Substitutions in a minibinder against a TetR-family protein

The binder covers a largely helical surface of the tetracycline repressor TetR C-terminal domain-containing protein from Cryobacterium mannosilyticum. Leucines, valines and a tryptophan form a hydrophobic patch there, bordered by loops and basic side chains. The binder is a 64-residue minibinder with three helices. All structures and effects on binding below are computed, so they are plausible estimates rather than measurements.

Target sequence: MGSSPMALYRCFATKDDLVDALLDRILGRLAAPEPSEDWAADLAGFARAHRMLLALHPWAIVPLFTHPNPGLNATRIGELALEILSRGGITGGDAVADFCGILALNYGWSAFASARSAATRIDQNPGVAIGAAIAALPAGRFPRTRAVADQMSAYGSDEHYERALRQLVAGLRDSADVTDGTR

Starting binder: MPKTPEERYFFLVDKLYKLAKKLRKQGKSKSEIRKELKKKAKEIGKIIEFNKEDGEDAIDFLVN

Backbone model:
């Protein structure tokens, strides 16, 4: 047996049609909000729906991140995101980059969410564990880090996600205004 | 034992796959295979955590 986790993955990757079908099945469950007159709000809604999908199916995060194999539903998700961006005047390579950024935020944030949901007690929460480790550092060193030890309990929280998403979307809105494109 | 959500789900899928293959060799109907896969998934669910909807997806594909 190779490494324990990789041996299990290697078995299913070699019988991969089932895994690909299972991945595309969950992507078909994306519950994006109905289109509105505010494309940037629609994009934020898309991002939240995609994050929710990953949160409901945490087994899929690694396979989707490491073995993207576009099926019909993966293609529909991309088409949806590109349509929203096009209403903001963002097309072509810029739209691909902005779509990629939203996915990267959500995949990266899924790692935080997985760690937090695996914690069975508050002291197993990664943010609380980081805060405790900081409090144990030698006195008189790392003053900025020590100053936020208590705030580390929120590390990777839903509140931090919403802040990151809001900043990302605000940046896209500013960029769209400069490009002089139609909405 | 599987620790990550991915390891846990693929453990389930592997066990269901092997059972489905065995039941097909025995000539079982799709209805009986579905019943036995659901029973097996419930047993595994006592040991490892997985999303119930994900378990049903695996059963659906293995029966059809």
């Amino acid at each position: 047996m190779g490494s324990s986790p990789m041996a299990l993955y290697r078995c299913f990757a070699t019988k991969d049609d089932l895994v690909d079908a299972l991945l595309d099945r969950i992507l078909g469950r994306l519950a994006a909000p109905e289109p509105s007159e505010d494309w940037a709000a629609d994009l934020a809604g898309f991002a939240r729906a995609h994050r929710m999908l990953l949160a409901l199916h945490p087994w899929a995060i690694v396979p989707l991140f490491t073995h993207p194999n576009p099926g019909l539903n993966a293609t529909r998700i991309g088409e949806l995101a590109l349509e929203i961006l096009s209403r903001g005047g963002i097309t072509g390579g810029d739209a691909v980059a902005d779509f990629c950024g939203i996915l990267a935020l959500n995949y990266g944030w899924s790692a935080f969410a997985s760690a937090r949901s695996a914690a069975t007690r508050i002291d197993q929460n990664p943010g609380v564990a980081i805060g405790a480790a900081i409090a144990a550092l030698p006195a008189g060193r790392f003053p900025r880090t020590r100053a936020v030890a208590d705030q580390m309990s929120a590390y990777g929280s839903d509140e931090h996600y919403e802040r990151a998403l809001r900043q990302l979307v605000a940046g896209l809105r500013d960029s769209a205004d400069v490009t002089d494109g139609t909405r | 034992m599987p620790k990550t959500p991915e390891e846990r789900y693929f453990f389930l899928v592997d066990k269901l796959y092997k059972l489905a293959k065995k039941l097909r060799k025995q000539g079982k109907s799709k209805s009986e295979i579905r019943k036995e896969l659901k029973k097996k998934a419930k047993e595994i669910g006592k040991i490892i955590e997985f999303n119930k909807e994900d378990g049903e997806d695996a059963i659906d594909f293995l029966v059809n």

In the starting model, the binder's first helix lays P5, E6, Y9 and F10 across target V19, L22, P58, W59, V62 and P63. On its third helix, D54 hydrogen-bonds to target H57 and W59, while E53, D57 and D60 form salt bridges with target R25 or R29, and F61 rests on target L18, A21, L22 and R25. This design is the current lead at the outset. Substitutions always refer to the binder.

The first candidate, Y17F, leaves predicted affinity about the same. Y17, on the first helix, has no persistent contact with the target. Without its hydroxyl, the ring settles against target F12 and T14, but this brings no evident benefit and the tyrosine stays.

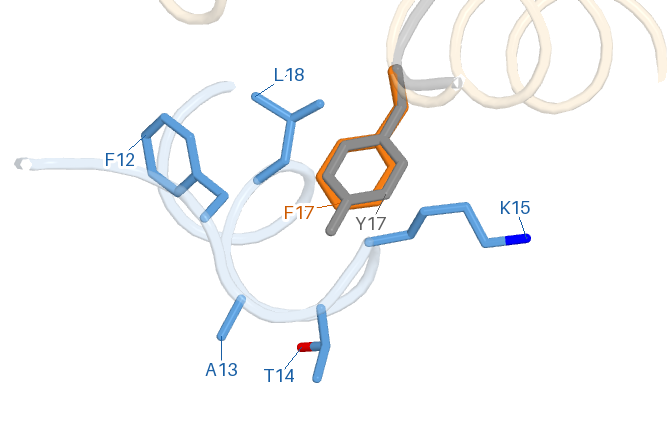
Y17F near target F12, T14 and L18, with the old binder laid onto the new pose, the old side chain gray, the new one orange and target residues blue. Throughout, dashed lines are the polar contacts of just the one model drawn; the text counts only contacts that most of the models share.

With D57G, computed binding holds steady. Glycine gives up the aspartate's salt bridges to target R25 and R29 and only grazes target L22 and R25. Binder V13 gains contact with target L22, while binder F61 loses target L18. The bridges appear dispensable here, perhaps because binder E53 and D60 serve the same arginines. D57 is retained.

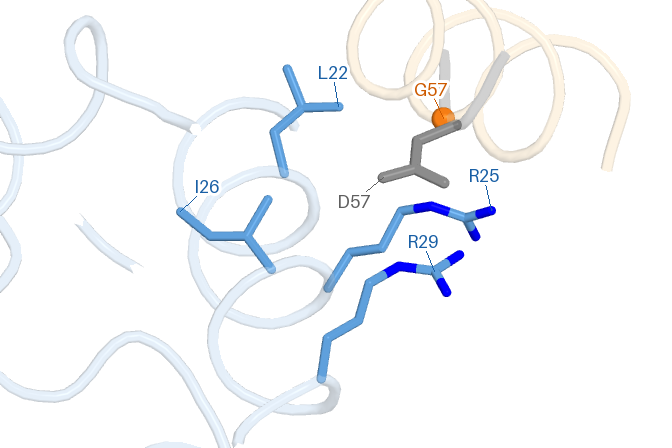
D57G beside target L22, R25, I26 and R29.

D14L lowers predicted affinity. The aspartate, on the first helix, has no regular partner, and the leucine merely brushes target L18. The binder shifts its pose and its D60 loses the salt bridge to target R25. That rearrangement may cost more than the small hydrophobic contact returns, and the substitution is dropped.

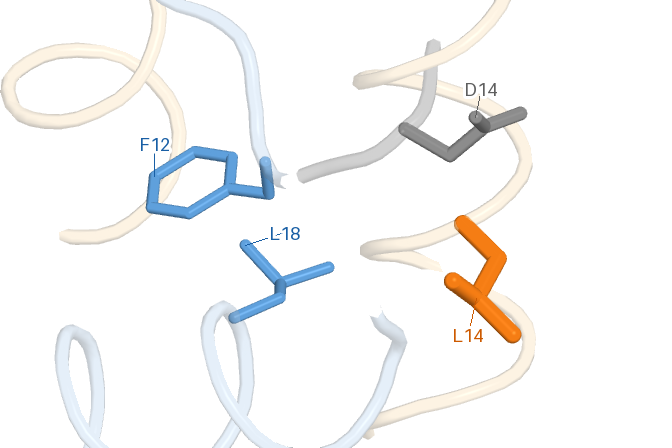
D14L with target F12 and L18.

E7A makes no appreciable difference to the modelled interface. Neither side chain engages the target consistently from this spot on the first helix, although neighboring binder E6 loses its contact with target P63. The current lead stands.

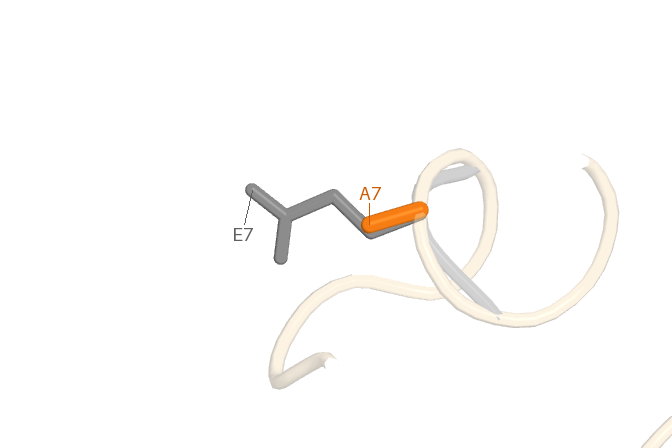
E7A, with the old binder laid onto the new pose and no target residue close enough to draw.

Next comes F10R, and computed binding is essentially unchanged. The phenylalanine lies against target V19, W59 and P63, whereas arginine only skims V19 and P63. The contacts do not explain why this loss is tolerated. Arginine is not adopted.

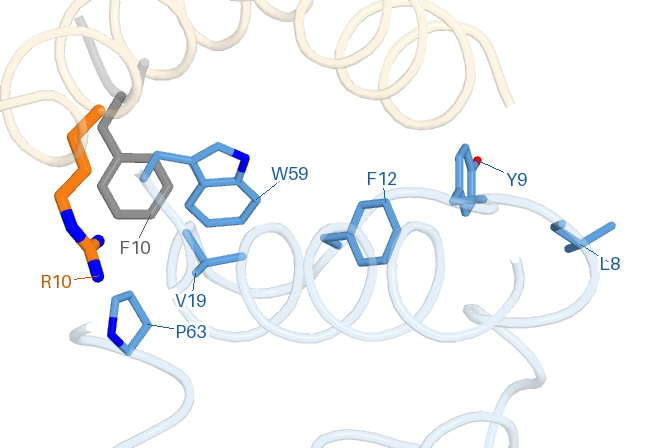
F10R among target V19, W59 and P63.

With F10M, the modelled interface improves. Methionine keeps the contacts with target V19 and W59 and lets go of P63, while binder Y17 comes to rest on target T14. A flexible, unbranched hydrophobic chain may fit here more easily than a rigid ring, without bringing in arginine's charge. This candidate becomes the current lead.

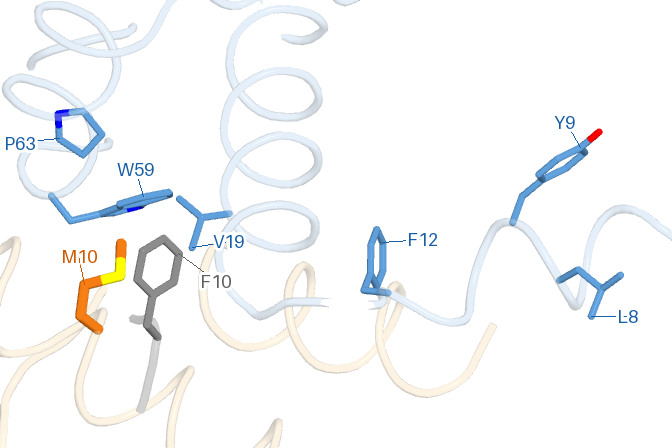
F10M among target V19, W59 and P63.

P5W gives much the same predicted affinity as the current lead. Proline, at the start of the first helix, touches target P58 and W59. Tryptophan keeps P58, reaches out to target S114, S117 and A118, and hydrogen-bonds to S117. The wider footprint earns nothing evident, so proline remains.

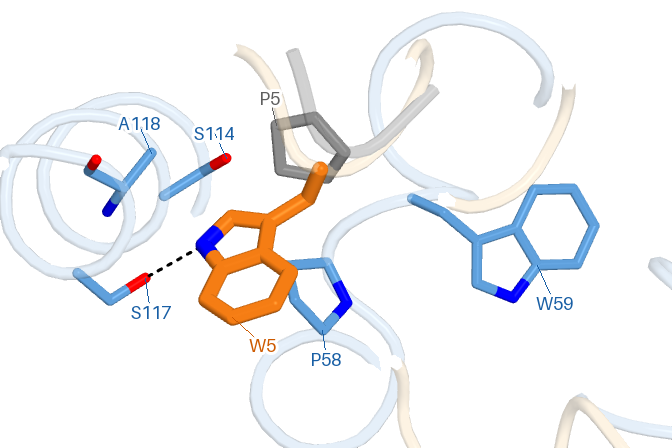
P5W with target P58, W59, S114, S117 and A118.

Computed binding goes up with F61E. The phenylalanine, by now in contact with target F12, L18, A21, L22 and R25, offers no charge to the nearby arginines. Glutamate still lies along F12, L22 and R25, and adds salt bridges to target R10 and R25. Binder D14 also meets target K15, and binder Y17 meets target L18. Glutamate plausibly suits this border because its methylenes cover hydrophobic surface while its carboxylate pairs with the basic rim. The current lead now carries F10M/F61E.

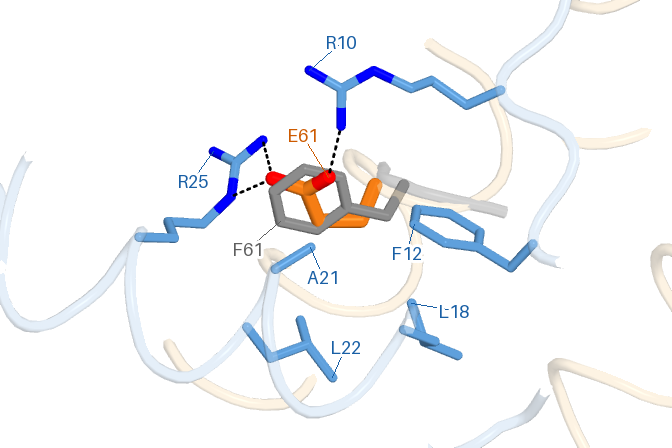
F61E with target R10, F12, L18, A21, L22 and R25.

The candidate E61R has lower predicted affinity. Arginine touches target L18 and A21 but cannot reproduce the glutamate's salt bridges to target R10 and R25. Binder D60 picks up R25, while the backbone hydrogen bond between binder N64 and target R10 disappears. A positive charge is presumably a poor match for this rim, and E61 stays.

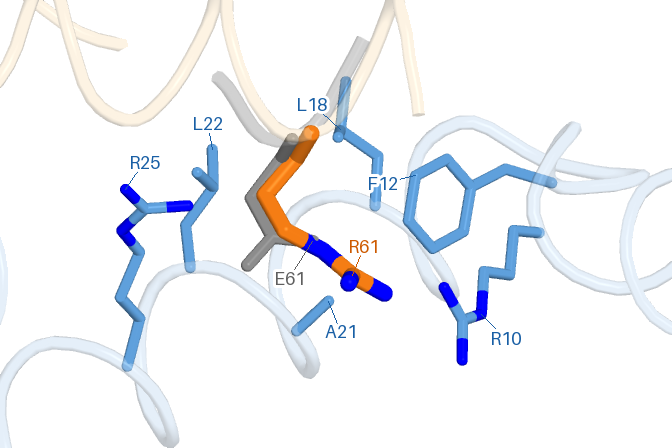
E61R with target R10, L18, A21 and R25.

D54E neither raises nor lowers computed binding appreciably. The longer acid preserves the hydrogen bonds and close contact with target H57 and W59. Nearby, binder N51 loses its hydrogen bond to the backbone of target L56, and binder E53 no longer lies against target R29. The site seems to accept either carboxylate, and aspartate is kept.

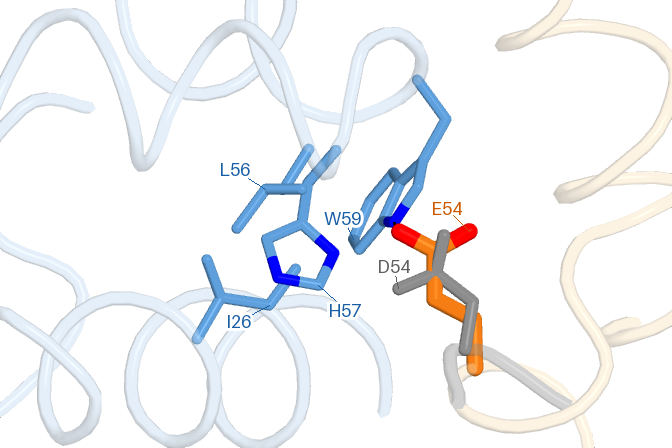
D54E beside target L56, H57 and W59.

For P5E, predicted affinity stays level. Glutamate touches target P58 just as proline does. Binder N51 loses its bond to target L56, and binder E61 and N64 both lose their links to target R10, which suggests that these interactions are not essential. The substitution is not carried forward.

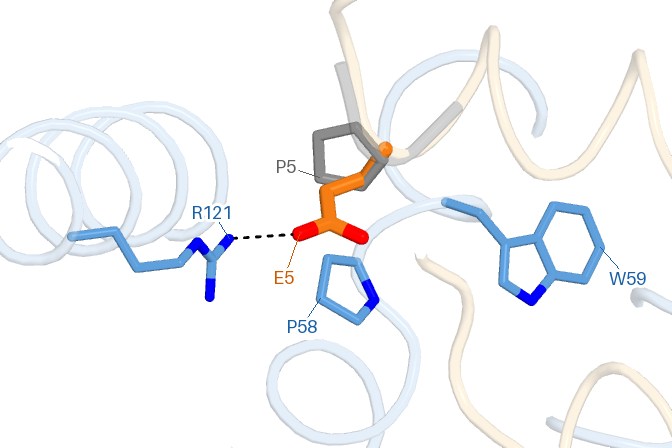
P5E near target P58, W59 and R121.

The modelled interface is about as good with E53A. The glutamate lies against target R29 and forms a salt bridge with it, while alanine makes no lasting contact. Binder D57 also pairs with R29 in the current lead and may cover the loss. E53 stays.

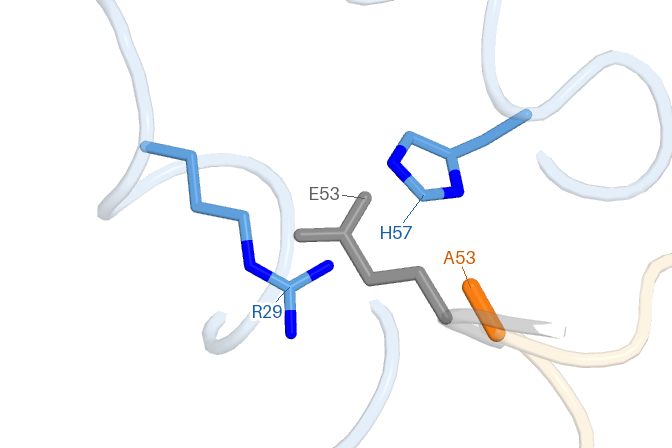
E53A near target R29 and H57.

With D54F, the modelled interface deteriorates sharply. The aspartate hydrogen-bonds to target H57 and W59, but with phenylalanine the binder cannot be placed reliably, so no new contacts can be read. Since glutamate is tolerated, the likely causes are the loss of hydrogen-bond acceptors, the bulk of the ring, or both. The candidate is discarded.

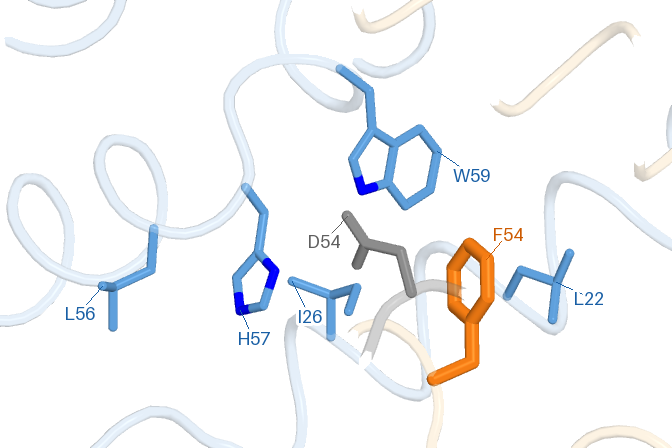
D54F with target L22, I26, L56, H57 and W59.

E53L leaves computed binding roughly where it is. Leucine trades the salt bridge for nonpolar contact with target R29 and H57. Acidic, small and hydrophobic residues all fare alike here, and the current lead is unchanged.

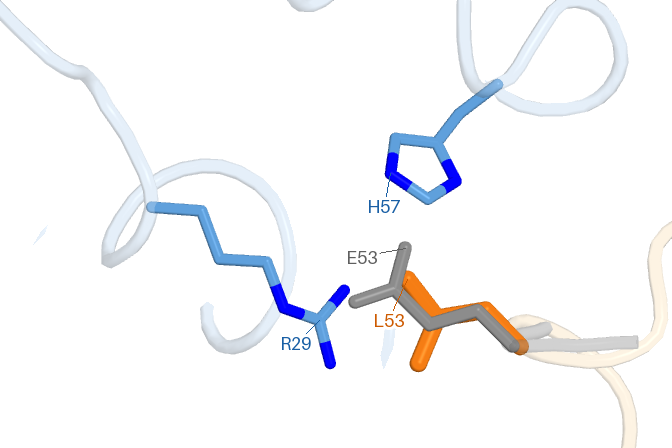
E53L near target R29 and H57.

Computed binding goes down with E61K. Lysine lies along target F12, A21, L22 and R25, much as glutamate does, but replaces the salt bridges with a positive charge close to R25. As with arginine, binder D60 pairs with R25 and binder N64 loses its bond to target R10. Similar packing with a poorer result points to charge as the deciding property. E61 is retained.

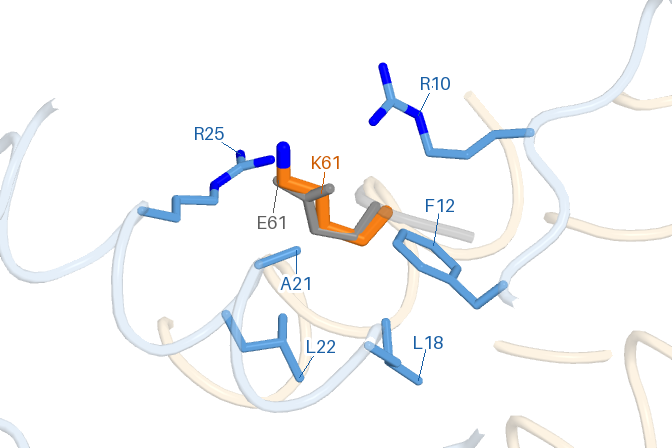
E61K with target R10, F12, A21, L22 and R25.

Y17H produces no clear change in predicted affinity. In the current lead, the tyrosine hydrogen-bonds to the backbone of target F12 and contacts target F12, T14, K15 and L18. Histidine keeps all of this except K15. Binder L62 gains contact with target F12, and binder D14 loses its salt bridge to target K15. The smaller polar ring seems an adequate stand-in, but is not adopted.

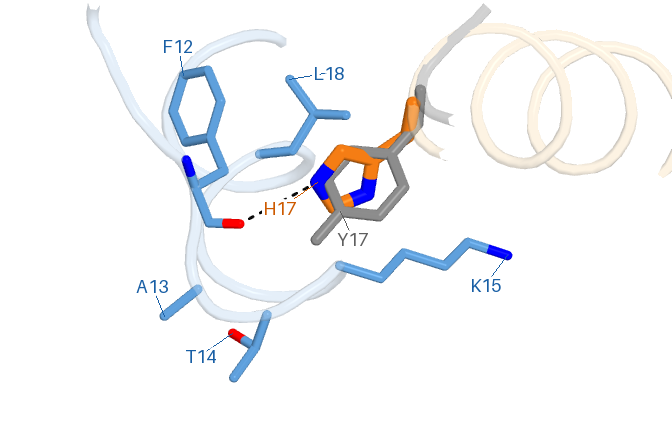
Y17H with target F12, T14, K15 and L18.

Predicted affinity is far lower for A58F. The alanine, on the third helix, lightly touches target L22, whereas phenylalanine presses against target L18 and L22. Binder K21 gains contact with target F12 and binder D60 bridges to target R25, but binder V13 loses L18 and L22, and binder M10 loses target W59. The ring appears to wedge the first helix off the hydrophobic patch, and alanine stays.

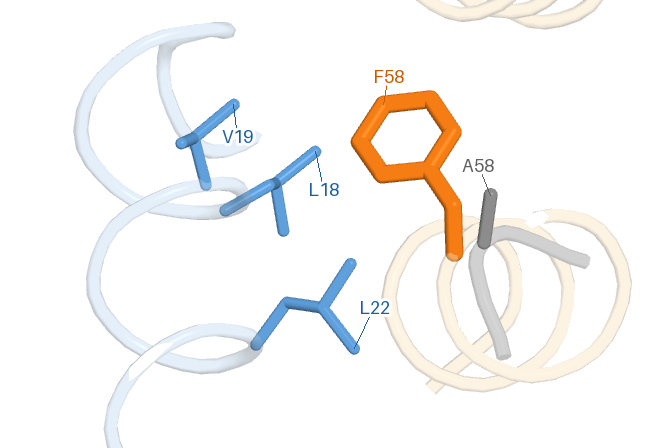
A58F against target L18, V19 and L22.

With K30I, the modelled interface neither improves nor deteriorates noticeably. The lysine, on the second helix, touches target L8 and hydrogen-bonds to its backbone, while isoleucine rests on target Y9 instead. One peripheral contact replaces another, and K30 is kept.

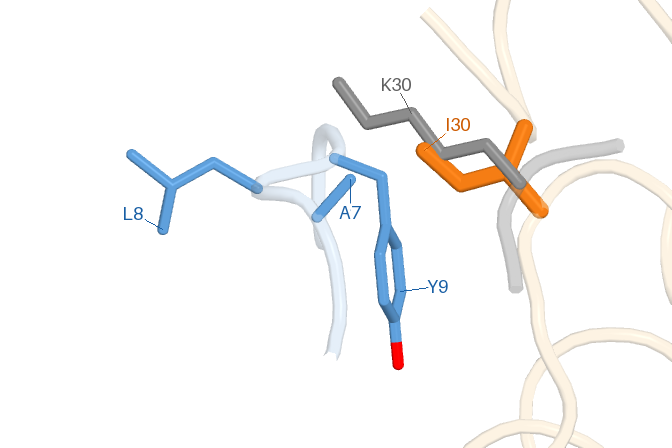
K30I beside target A7, L8 and Y9.

The best design overall carries F10M/F61E. Its predicted affinity is much higher than that of the starting binder, and its interface is modelled with confidence.

Final binder: MPKTPEERYMFLVDKLYKLAKKLRKQGKSKSEIRKELKKKAKEIGKIIEFNKEDGEDAIDELVN

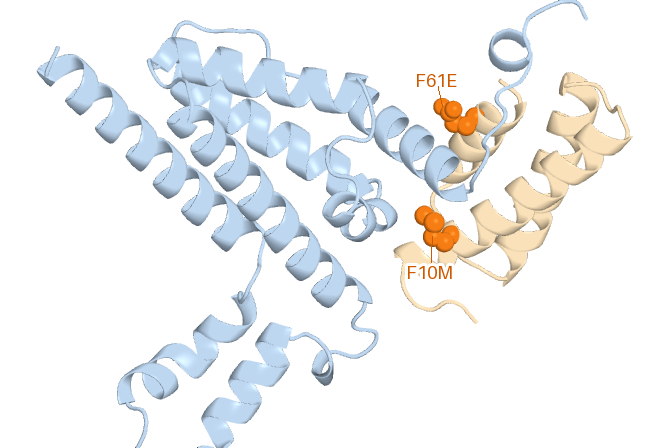
The final complex, with the target pale blue, the binder pale orange and the side chains that differ from the start as orange spheres.

For this target, the predictions favor a close-fitting hydrophobic center with well-placed acids around it. Binder Y9, M10 and V13 cover target L18, V19, L22 and W59, though only position 10 of these is varied, and there methionine does better than phenylalanine or arginine. Position 58 is best left small, apparently so that the first helix can stay seated. Position 54 favors aspartate or glutamate, hydrogen-bonded to target H57 and W59, and position 61 favors glutamate beside target R25.

Binder positions 5, 7, 17, 30, 53 and 57 tolerate the substitutions tried, and extra contacts at the edges bring no predicted gain. The changes to avoid are a bulky ring at 54 or 58, a positive charge at 61, and leucine in place of the aspartate at 14.